# Minibinder variants against a DUF1843 domain-containing protein

The target was a DUF1843 domain-containing protein from Stappiaceae.

Target sequence: MKIEIPEEPTHMVTAIVAYAGIAKRLHVELEKHAETAGIDLEAIKSDLLNQAKKTVPHGDFAKDEVGLYHTMFEAIDTIFKPTK

Starting binder sequence: MSEKERTELLFKELRSGHNFIIDLLKEKEKKEKDKSKKKFLKSFRKLIQKFHDFLFSKLKDAYKKIFGEEFDDN

Predicted structure:
Amino acid sequence: MKIEIPEEPTHMVTAIVAYAGIAKRLHVELEKHAETAGIDLEAIKSDLLNQAKKTVPHGDFAKDEVGLYHTMFEAIDTIFKPTK
Amino acid sequence: MSEKERTELLFKELRSGHNFIIDLLKEKEKKEKDKSKKKFLKSFRKLIQKFHDFLFSKLKDAYKKIFGEEFDDN
Repeated sequence: MKIEIPEEPTHMVTAIVAYAGIAKRLHVELEKHAETAGIDLEAIKSDLLNQAKKTVPHGDFAKDEVGLYHTMFEAIDTIFKPTK
Repeated sequence: MSEKERTELLFKELRSGHNFIIDLLKEKEKKEKDKSKKKFLKSFRKLIQKFHDFLFSKLKDAYKKIFGEEFDDN
């Protein structure tokens, strides 16, 4: 499935959310096999969160700039949220 | 479609989504005249690139453990 997102002003948030949705689907597919293959998907999530925290910019930013950064953190949490 | 083929398709879709986000950020960066905002967009683009590269690498490692072969990037 392709991501087809219009180029209007608020579409960066939409693009990040769509990316997170694809990543979540991929995580779900790999989760089906994780115990059989001995893969620790929670460790992968922790590594990604730690990497994102290390790249947090310093300084004063406008609220919309901070909003993009928060969207990225929410996307990471969403990608690896347990499936029911 | 097999589970392996479905997984390969999702990897390709993830890359396509990343490239789309990068392209959007590059276009916003080109059009931005405020030097401070331009610098923010560049920094955020770099962060997205690092995040994608790290995520993609870790998921490729998982693919290899599950299917016993490297994910074919080509």

All structures and outcomes were computed rather than measured, so every effect on binding is a prediction.

## 1. Glu3→Thr

With Glu3→Thr, predicted binding got worse. In the parent sequence, Glu3 in the binder's first helix hydrogen-bonded to target His33. The shorter threonine may have lacked the reach or charge this site favored, but the variant could not be reliably placed on the target and was dropped.

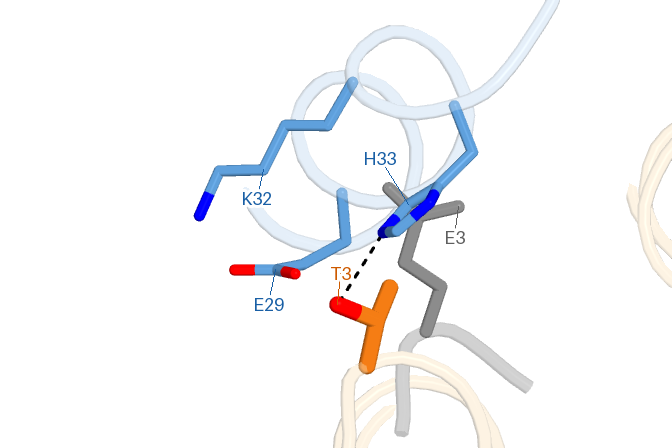
Glu3→Thr, with the old side chain in gray, the new one in orange and target Glu29, Lys32 and His33 in blue. Only one of the repeated predictions is pictured each time, with dashes for its possible hydrogen bonds; some don't hold up in repeat predictions, and the text doesn't count them.

## 2. Glu13→Ala + Glu69→Asp

Once the binder acquired Glu13→Ala + Glu69→Asp, the complex was predicted to be less stable. First-helix Glu13 had rested against target Ile22, while loop residue Glu69 had no consistent partner. Losing the Ile22 contact seemed the likelier cause, although the substitutions were not separated and the binding geometry was uncertain. Neither was kept.

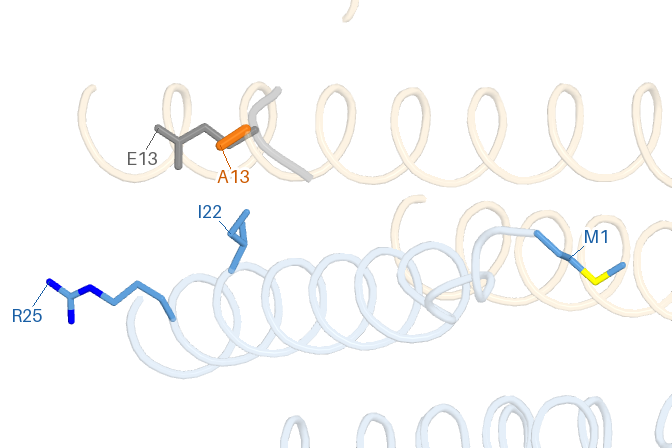
Glu13→Ala beside target Ile22 and Arg25.

## 3. Glu3→Asp

In silico, Glu3→Asp raised affinity, and this variant became the parent sequence. The hydrogen bond to target His33 gave way to a salt bridge with target Lys32. That pairing apparently outweighed the repulsion from nearby target Glu29, and it required a charge that threonine had lacked.

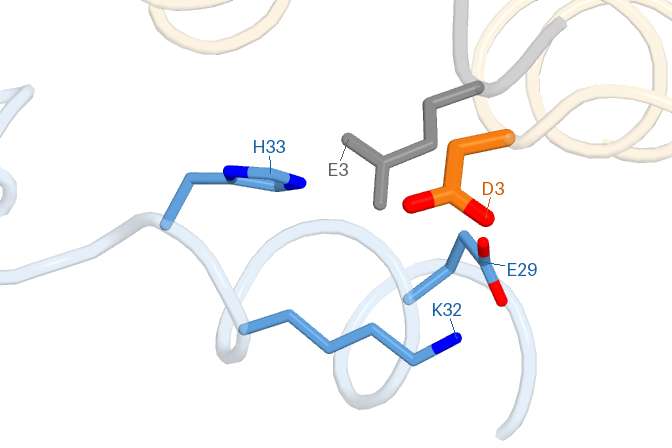
Glu3→Asp with target Glu29, Lys32 and His33.

## 4. His52→Tyr

The His52→Tyr variant was dropped, as it was predicted to bind far worse. His52, in the binder's second helix, had both touched and hydrogen-bonded to target Tyr19. A larger tyrosine probably could not reproduce that geometry, though no dependable model of the complex emerged.

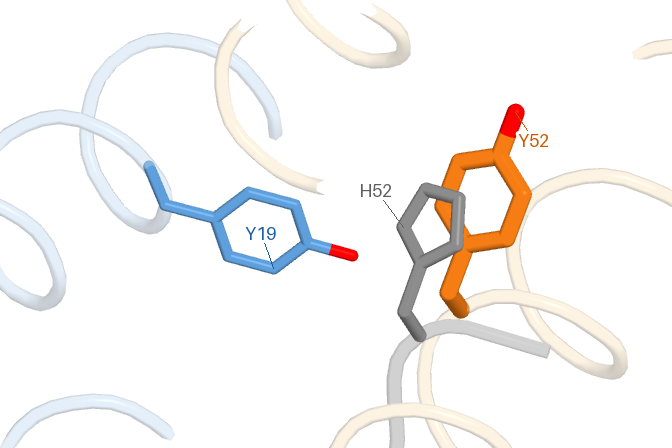
His52→Tyr next to target Tyr19.

## 5. Leu10→Val + Ile48→Glu

Predicted affinity for Leu10→Val + Ile48→Glu showed a steep decline from the parent sequence. First-helix Leu10 had lain against target Arg25 and Leu26, and second-helix Ile48 against target Met72. Shortening one side chain or charging the other could each have spoiled nonpolar packing. The variant had no reliable placement and was discarded.

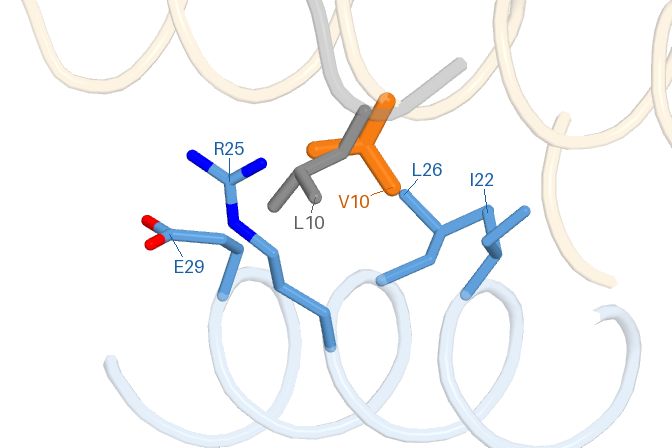
Leu10→Val among target Ile22, Arg25, Leu26 and Glu29.

## 6. Phe11→Asp

When it came to Phe11→Asp, predicted binding got much worse, and the parent sequence stayed. The first-helix ring had covered target Leu26. A small, charged aspartate was presumably a poor partner for leucine, although the model was too uncertain to show new contacts.

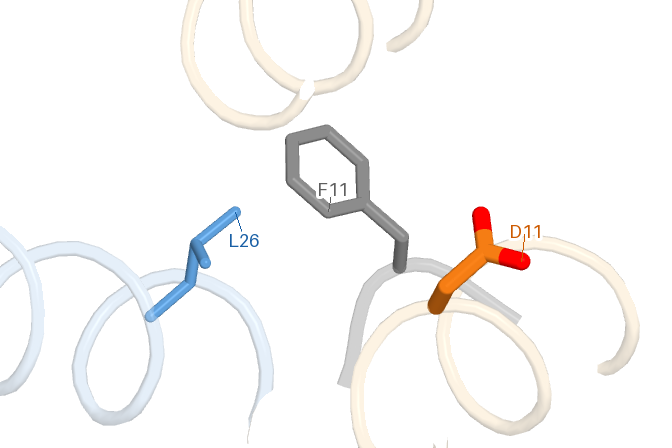
Phe11→Asp beside target Leu26.

## 7. Leu10→Tyr + Lys37→Arg

With Leu10→Tyr + Lys37→Arg in the binder, the modeled complex was about as stable as before. Tyr10 retained target Arg25 and Leu26 and also reached Glu29. In the second helix, Arg37 preserved a salt bridge to target Asp64 and added one to Glu65. The extra contacts brought no clear benefit, and neither substitution was carried forward.

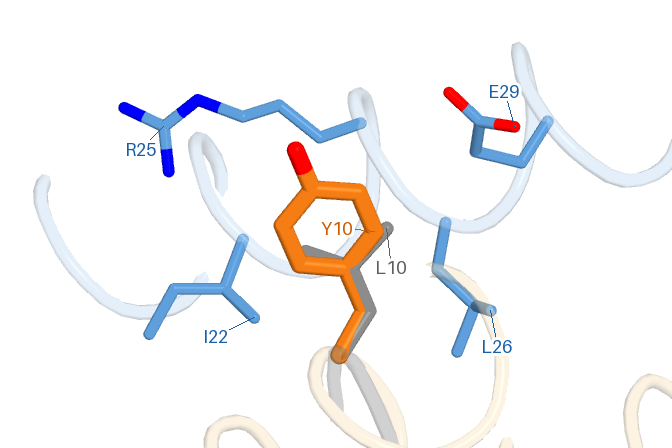
Leu10→Tyr with target Arg25, Leu26 and Glu29.

## 8. Phe44→Asp

In the calculations, Phe44→Asp lowered affinity, and it was set aside. Second-helix Phe44 had nestled among target Ile16, Leu68, Tyr69 and Met72, whereas aspartate touched only target Phe61. Binder Phe40 also left target Glu65, Leu68 and Tyr69 for His58. Gains elsewhere apparently could not make up for uncovering this hydrophobic patch.

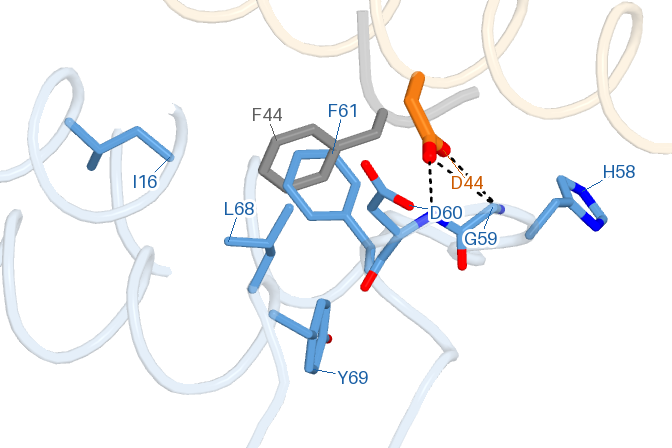
Phe44→Asp amid target Ile16, Phe61, Leu68 and Tyr69.

## 9. Leu25→Ile + Leu55→Val

The Leu25→Ile + Leu55→Val variant was dropped for weaker predicted binding. First-helix Leu25 had sat against target Met12, which isoleucine only grazed. Second-helix Val55 kept faint contacts with target Tyr19 and Leu48 but lost those with Ala23 and Phe80. Either β-branched residue may have fitted less well, even though binder Lys28 gained contacts with target Glu8 and Met12.

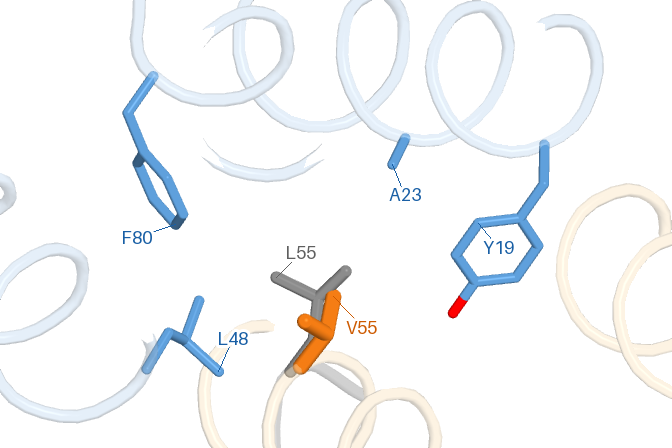
Leu55→Val with target Tyr19, Ala23, Leu48 and Phe80.

## 10. Leu10→Gly + Glu13→Lys

Computed affinity for Leu10→Gly + Glu13→Lys fell far below that of the parent sequence, which was retained. Glycine removed the side chain that had met target Arg25 and Leu26, and may have loosened the helix. Lysine reversed the charge beside target Ile22. Either could have contributed, and no trustworthy structure was obtained.

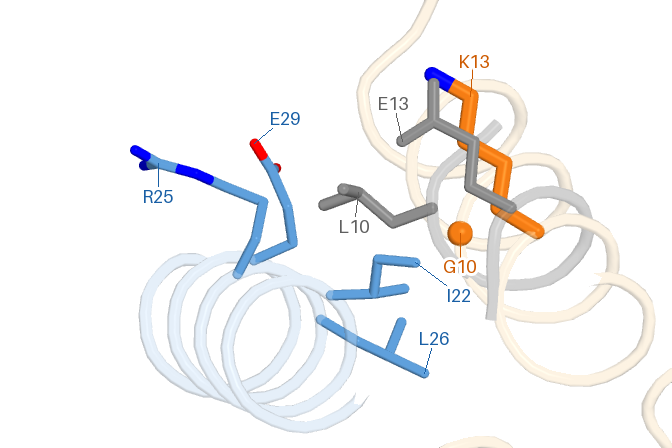
Leu10→Gly + Glu13→Lys near target Ile22, Arg25, Leu26 and Glu29.

## 11. Asp3→Glu + Phe51→His

With Asp3→Glu + Phe51→His, predicted binding got far worse, and both were discarded. Glu3 gave up the salt bridge to target Lys32 and returned to His33. Second-helix Phe51 had contacted target Tyr19, Leu48, Met72, Ile76 and Ile79. Histidine kept only Leu48, hydrogen-bonding to its backbone, and picked up target Gln51. Glutamate had already fared worse at position 3, and withdrawing from the hydrophobic cluster probably deepened the loss.

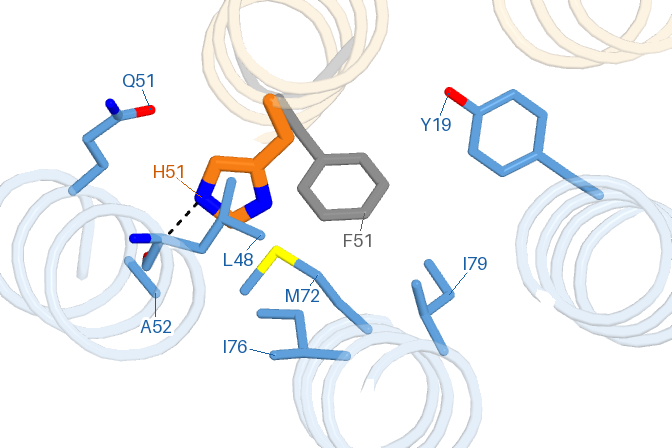
Phe51→His among target Tyr19, Leu48, Gln51, Met72, Ile76 and Ile79.

## 12. Phe54→Met

After the binder acquired Phe54→Met, the predicted complex was about as stable as before. In the second helix, methionine still touched target Asp47 and Leu48 but lost Ile44, suggesting that the aromatic ring was dispensable. The parent sequence stayed.

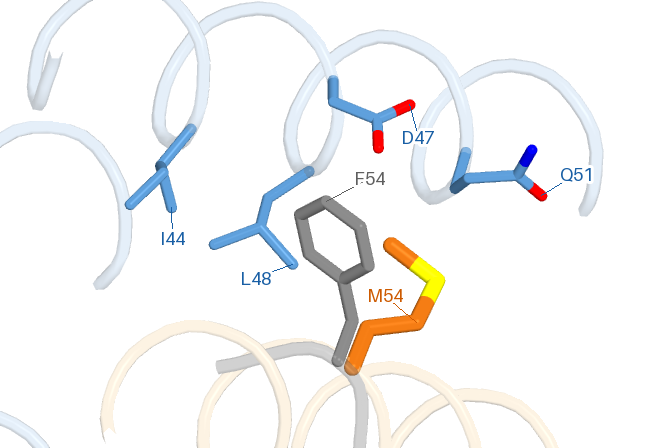
Phe54→Met beside target Ile44, Asp47 and Leu48.

## 13. Leu59→Tyr

In silico, Leu59→Tyr raised affinity greatly, and it entered the parent sequence. Second-helix Leu59 had contacted target Leu26 and Leu30. Tyrosine kept both, extended to target His27 and Ile44, and hydrogen-bonded to His27. The larger ring seemingly filled the site better, even as binder Asp3 lost its salt bridge and binder Phe51 lost target Met72.

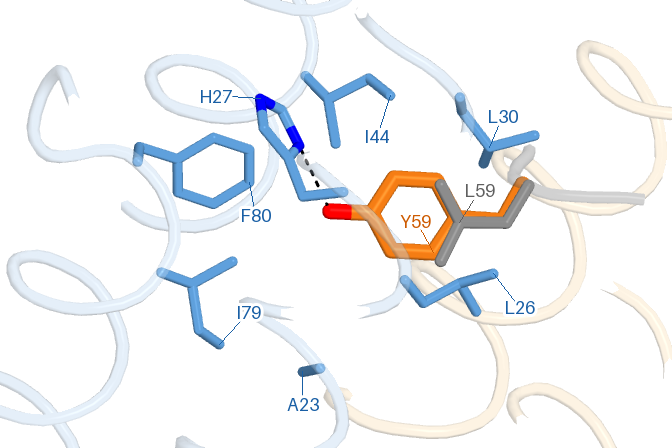
Leu59→Tyr with target Leu26, His27, Leu30 and Ile44.

## 14. Arg6→Ile

The Arg6→Ile variant brought no clear predicted gain or loss and was not kept. First-helix Arg6 had formed a salt bridge with target Glu29 while lying near the like-charged target Lys32. Isoleucine still touched Glu29, so the lost attraction and relieved repulsion may have canceled.

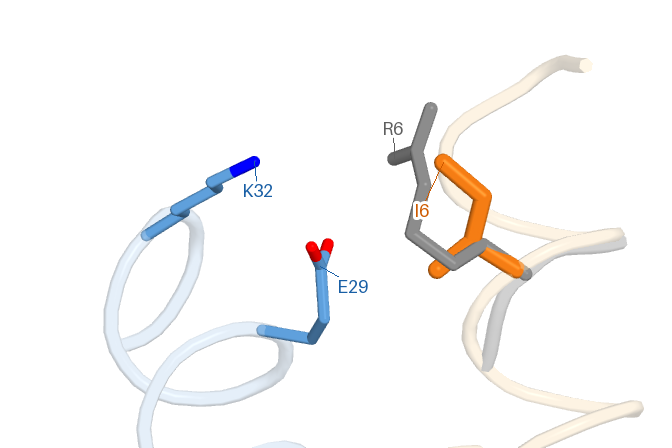
Arg6→Ile near target Glu29 and Lys32.

## 15. Lys58→Arg

Predicted affinity for Lys58→Arg showed no real departure from the parent sequence, so lysine stayed. Both side chains reached from the second helix to target Ile44, and arginine also paired with target Asp47. Lysine made that salt bridge in some other models, so arginine may have offered little extra.

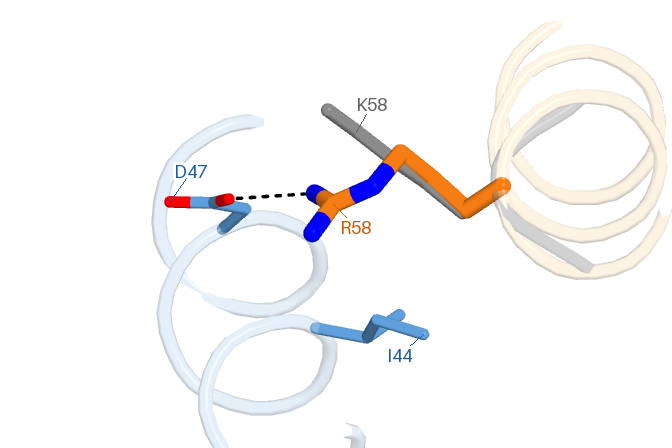
Lys58→Arg beside target Ile44 and Asp47.

## 16. Leu47→Ser + Phe54→Asp

When it came to Leu47→Ser + Phe54→Asp, predicted binding got better, and both second-helix substitutions joined the parent sequence. Leu47 had leaned on target Thr55, Tyr69 and Met72. Serine still touched the latter two and formed hydrogen bonds to Tyr69 and to both the side chain and backbone of Thr55. Binder Ser43 gained a backbone hydrogen bond with target Tyr69.

Phe54 had contacted target Asp47 and Leu48, whereas aspartate only brushed Leu48 and Gln51. The new hydrogen bonds were a plausible explanation, but neither substitution was tested alone.

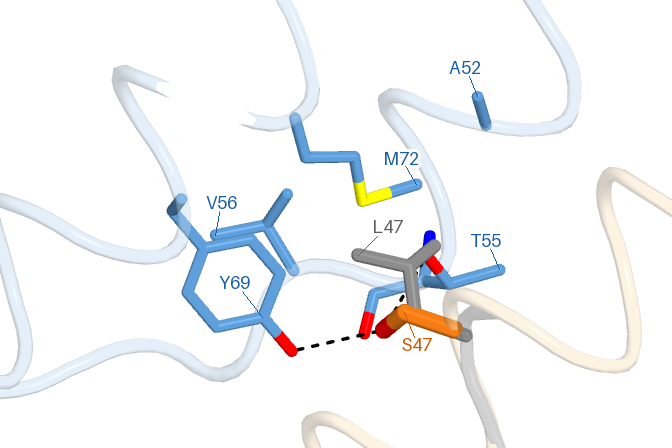
Leu47→Ser with target Thr55, Tyr69 and Met72.

## 17. Tyr59→Phe

With Tyr59→Phe in the binder, the modeled complex remained about as stable, and tyrosine was retained. Phenylalanine lost the hydrogen bond but still contacted target Leu26, His27 and Leu30, adding Phe80. The advantage over leucine therefore probably came from the ring more than the hydroxyl.

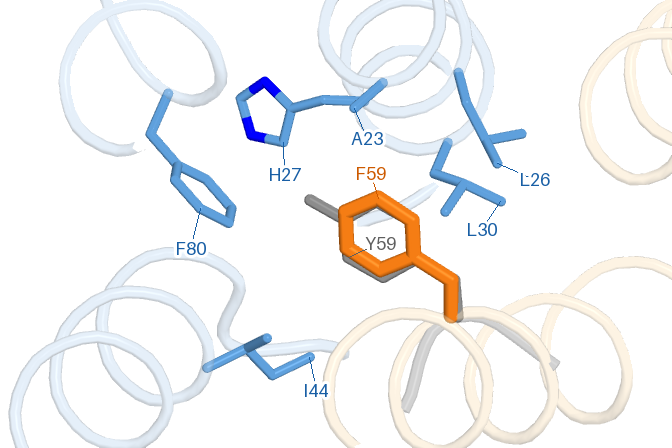
Tyr59→Phe among target Leu26, His27, Leu30 and Phe80.

## 18. Ile48→Lys

In the calculations, Ile48→Lys sharply lowered affinity, and it was rejected. Isoleucine had rested on target Met72, while lysine lay against target Tyr19 instead. Binder Ser47 lost its Met72 contact and a hydrogen bond to target Thr55. Charge seemed poorly tolerated at this nonpolar site, consistent with the earlier variant containing Glu48.

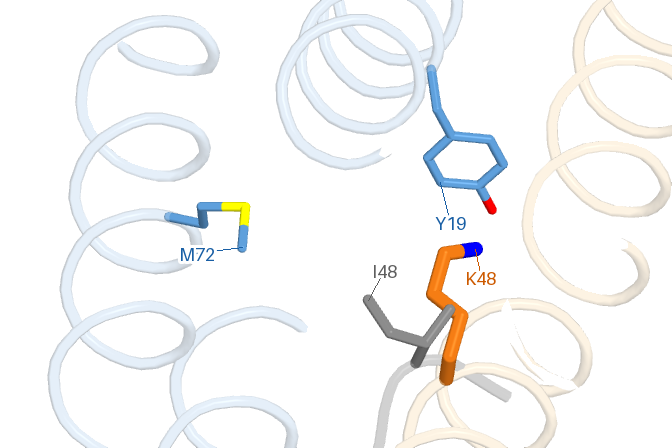
Ile48→Lys with target Tyr19 and Met72.

## 19. Lys50→Ile

The Lys50→Ile variant gave neither a clear gain nor a loss in predicted binding and was not adopted. Both second-helix side chains touched target Thr55, suggesting that this contact needed no charge. Added binder contacts with target Leu48 made no evident difference.

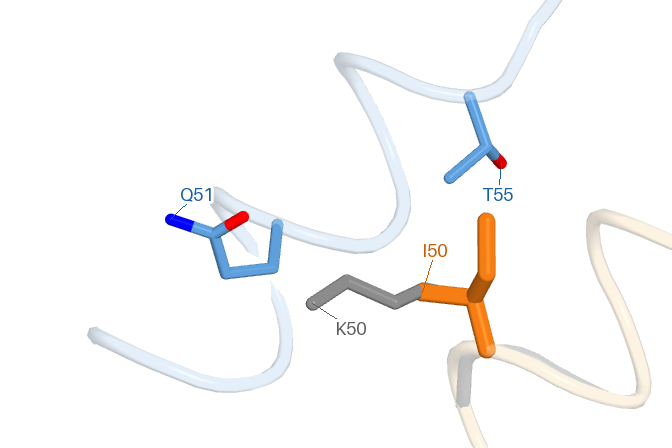
Lys50→Ile beside target Gln51 and Thr55.

## Final design and target preferences

The best design carried Glu3→Asp + Leu47→Ser + Phe54→Asp + Leu59→Tyr. It was predicted to bind far better than the starting binder, with a confidently modeled interface.

Final binder sequence: MSDKERTELLFKELRSGHNFIIDLLKEKEKKEKDKSKKKFLKSFRKSIQKFHDDLFSKYKDAYKKIFGEEFDDN

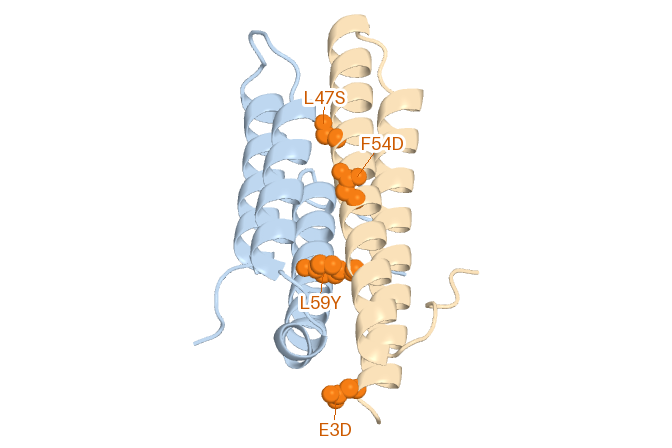
The final complex, with the target in pale blue, the binder in pale orange and side chains differing from the start as orange spheres.

The predictions favored a largely hydrophobic face across both binder helices. In the first, this meant Phe11 against target Leu26 and probably a bulky residue at position 10. Binder Leu14, His18, Phe20, Ile21 and Leu24 also lined the interface but were never varied. In the second, it meant Phe44 and nonpolar Ile48 around target Met72, probably Phe51 against target Tyr19, Ile76 and Ile79, and an aromatic ring at position 59 against target Leu26, His27 and Leu30.

The favored polar residues had specific partners: Asp3 near target Lys32 and His33, His52 at target Tyr19, and Ser47, tested only alongside Asp54, at target Thr55 and Tyr69. Binder positions 6, 50, 54 and 58 tolerated the changes tried. The predictions argued against charge at positions 11, 44 and 48, against tyrosine at 52, and against assuming that another salt bridge would strengthen binding.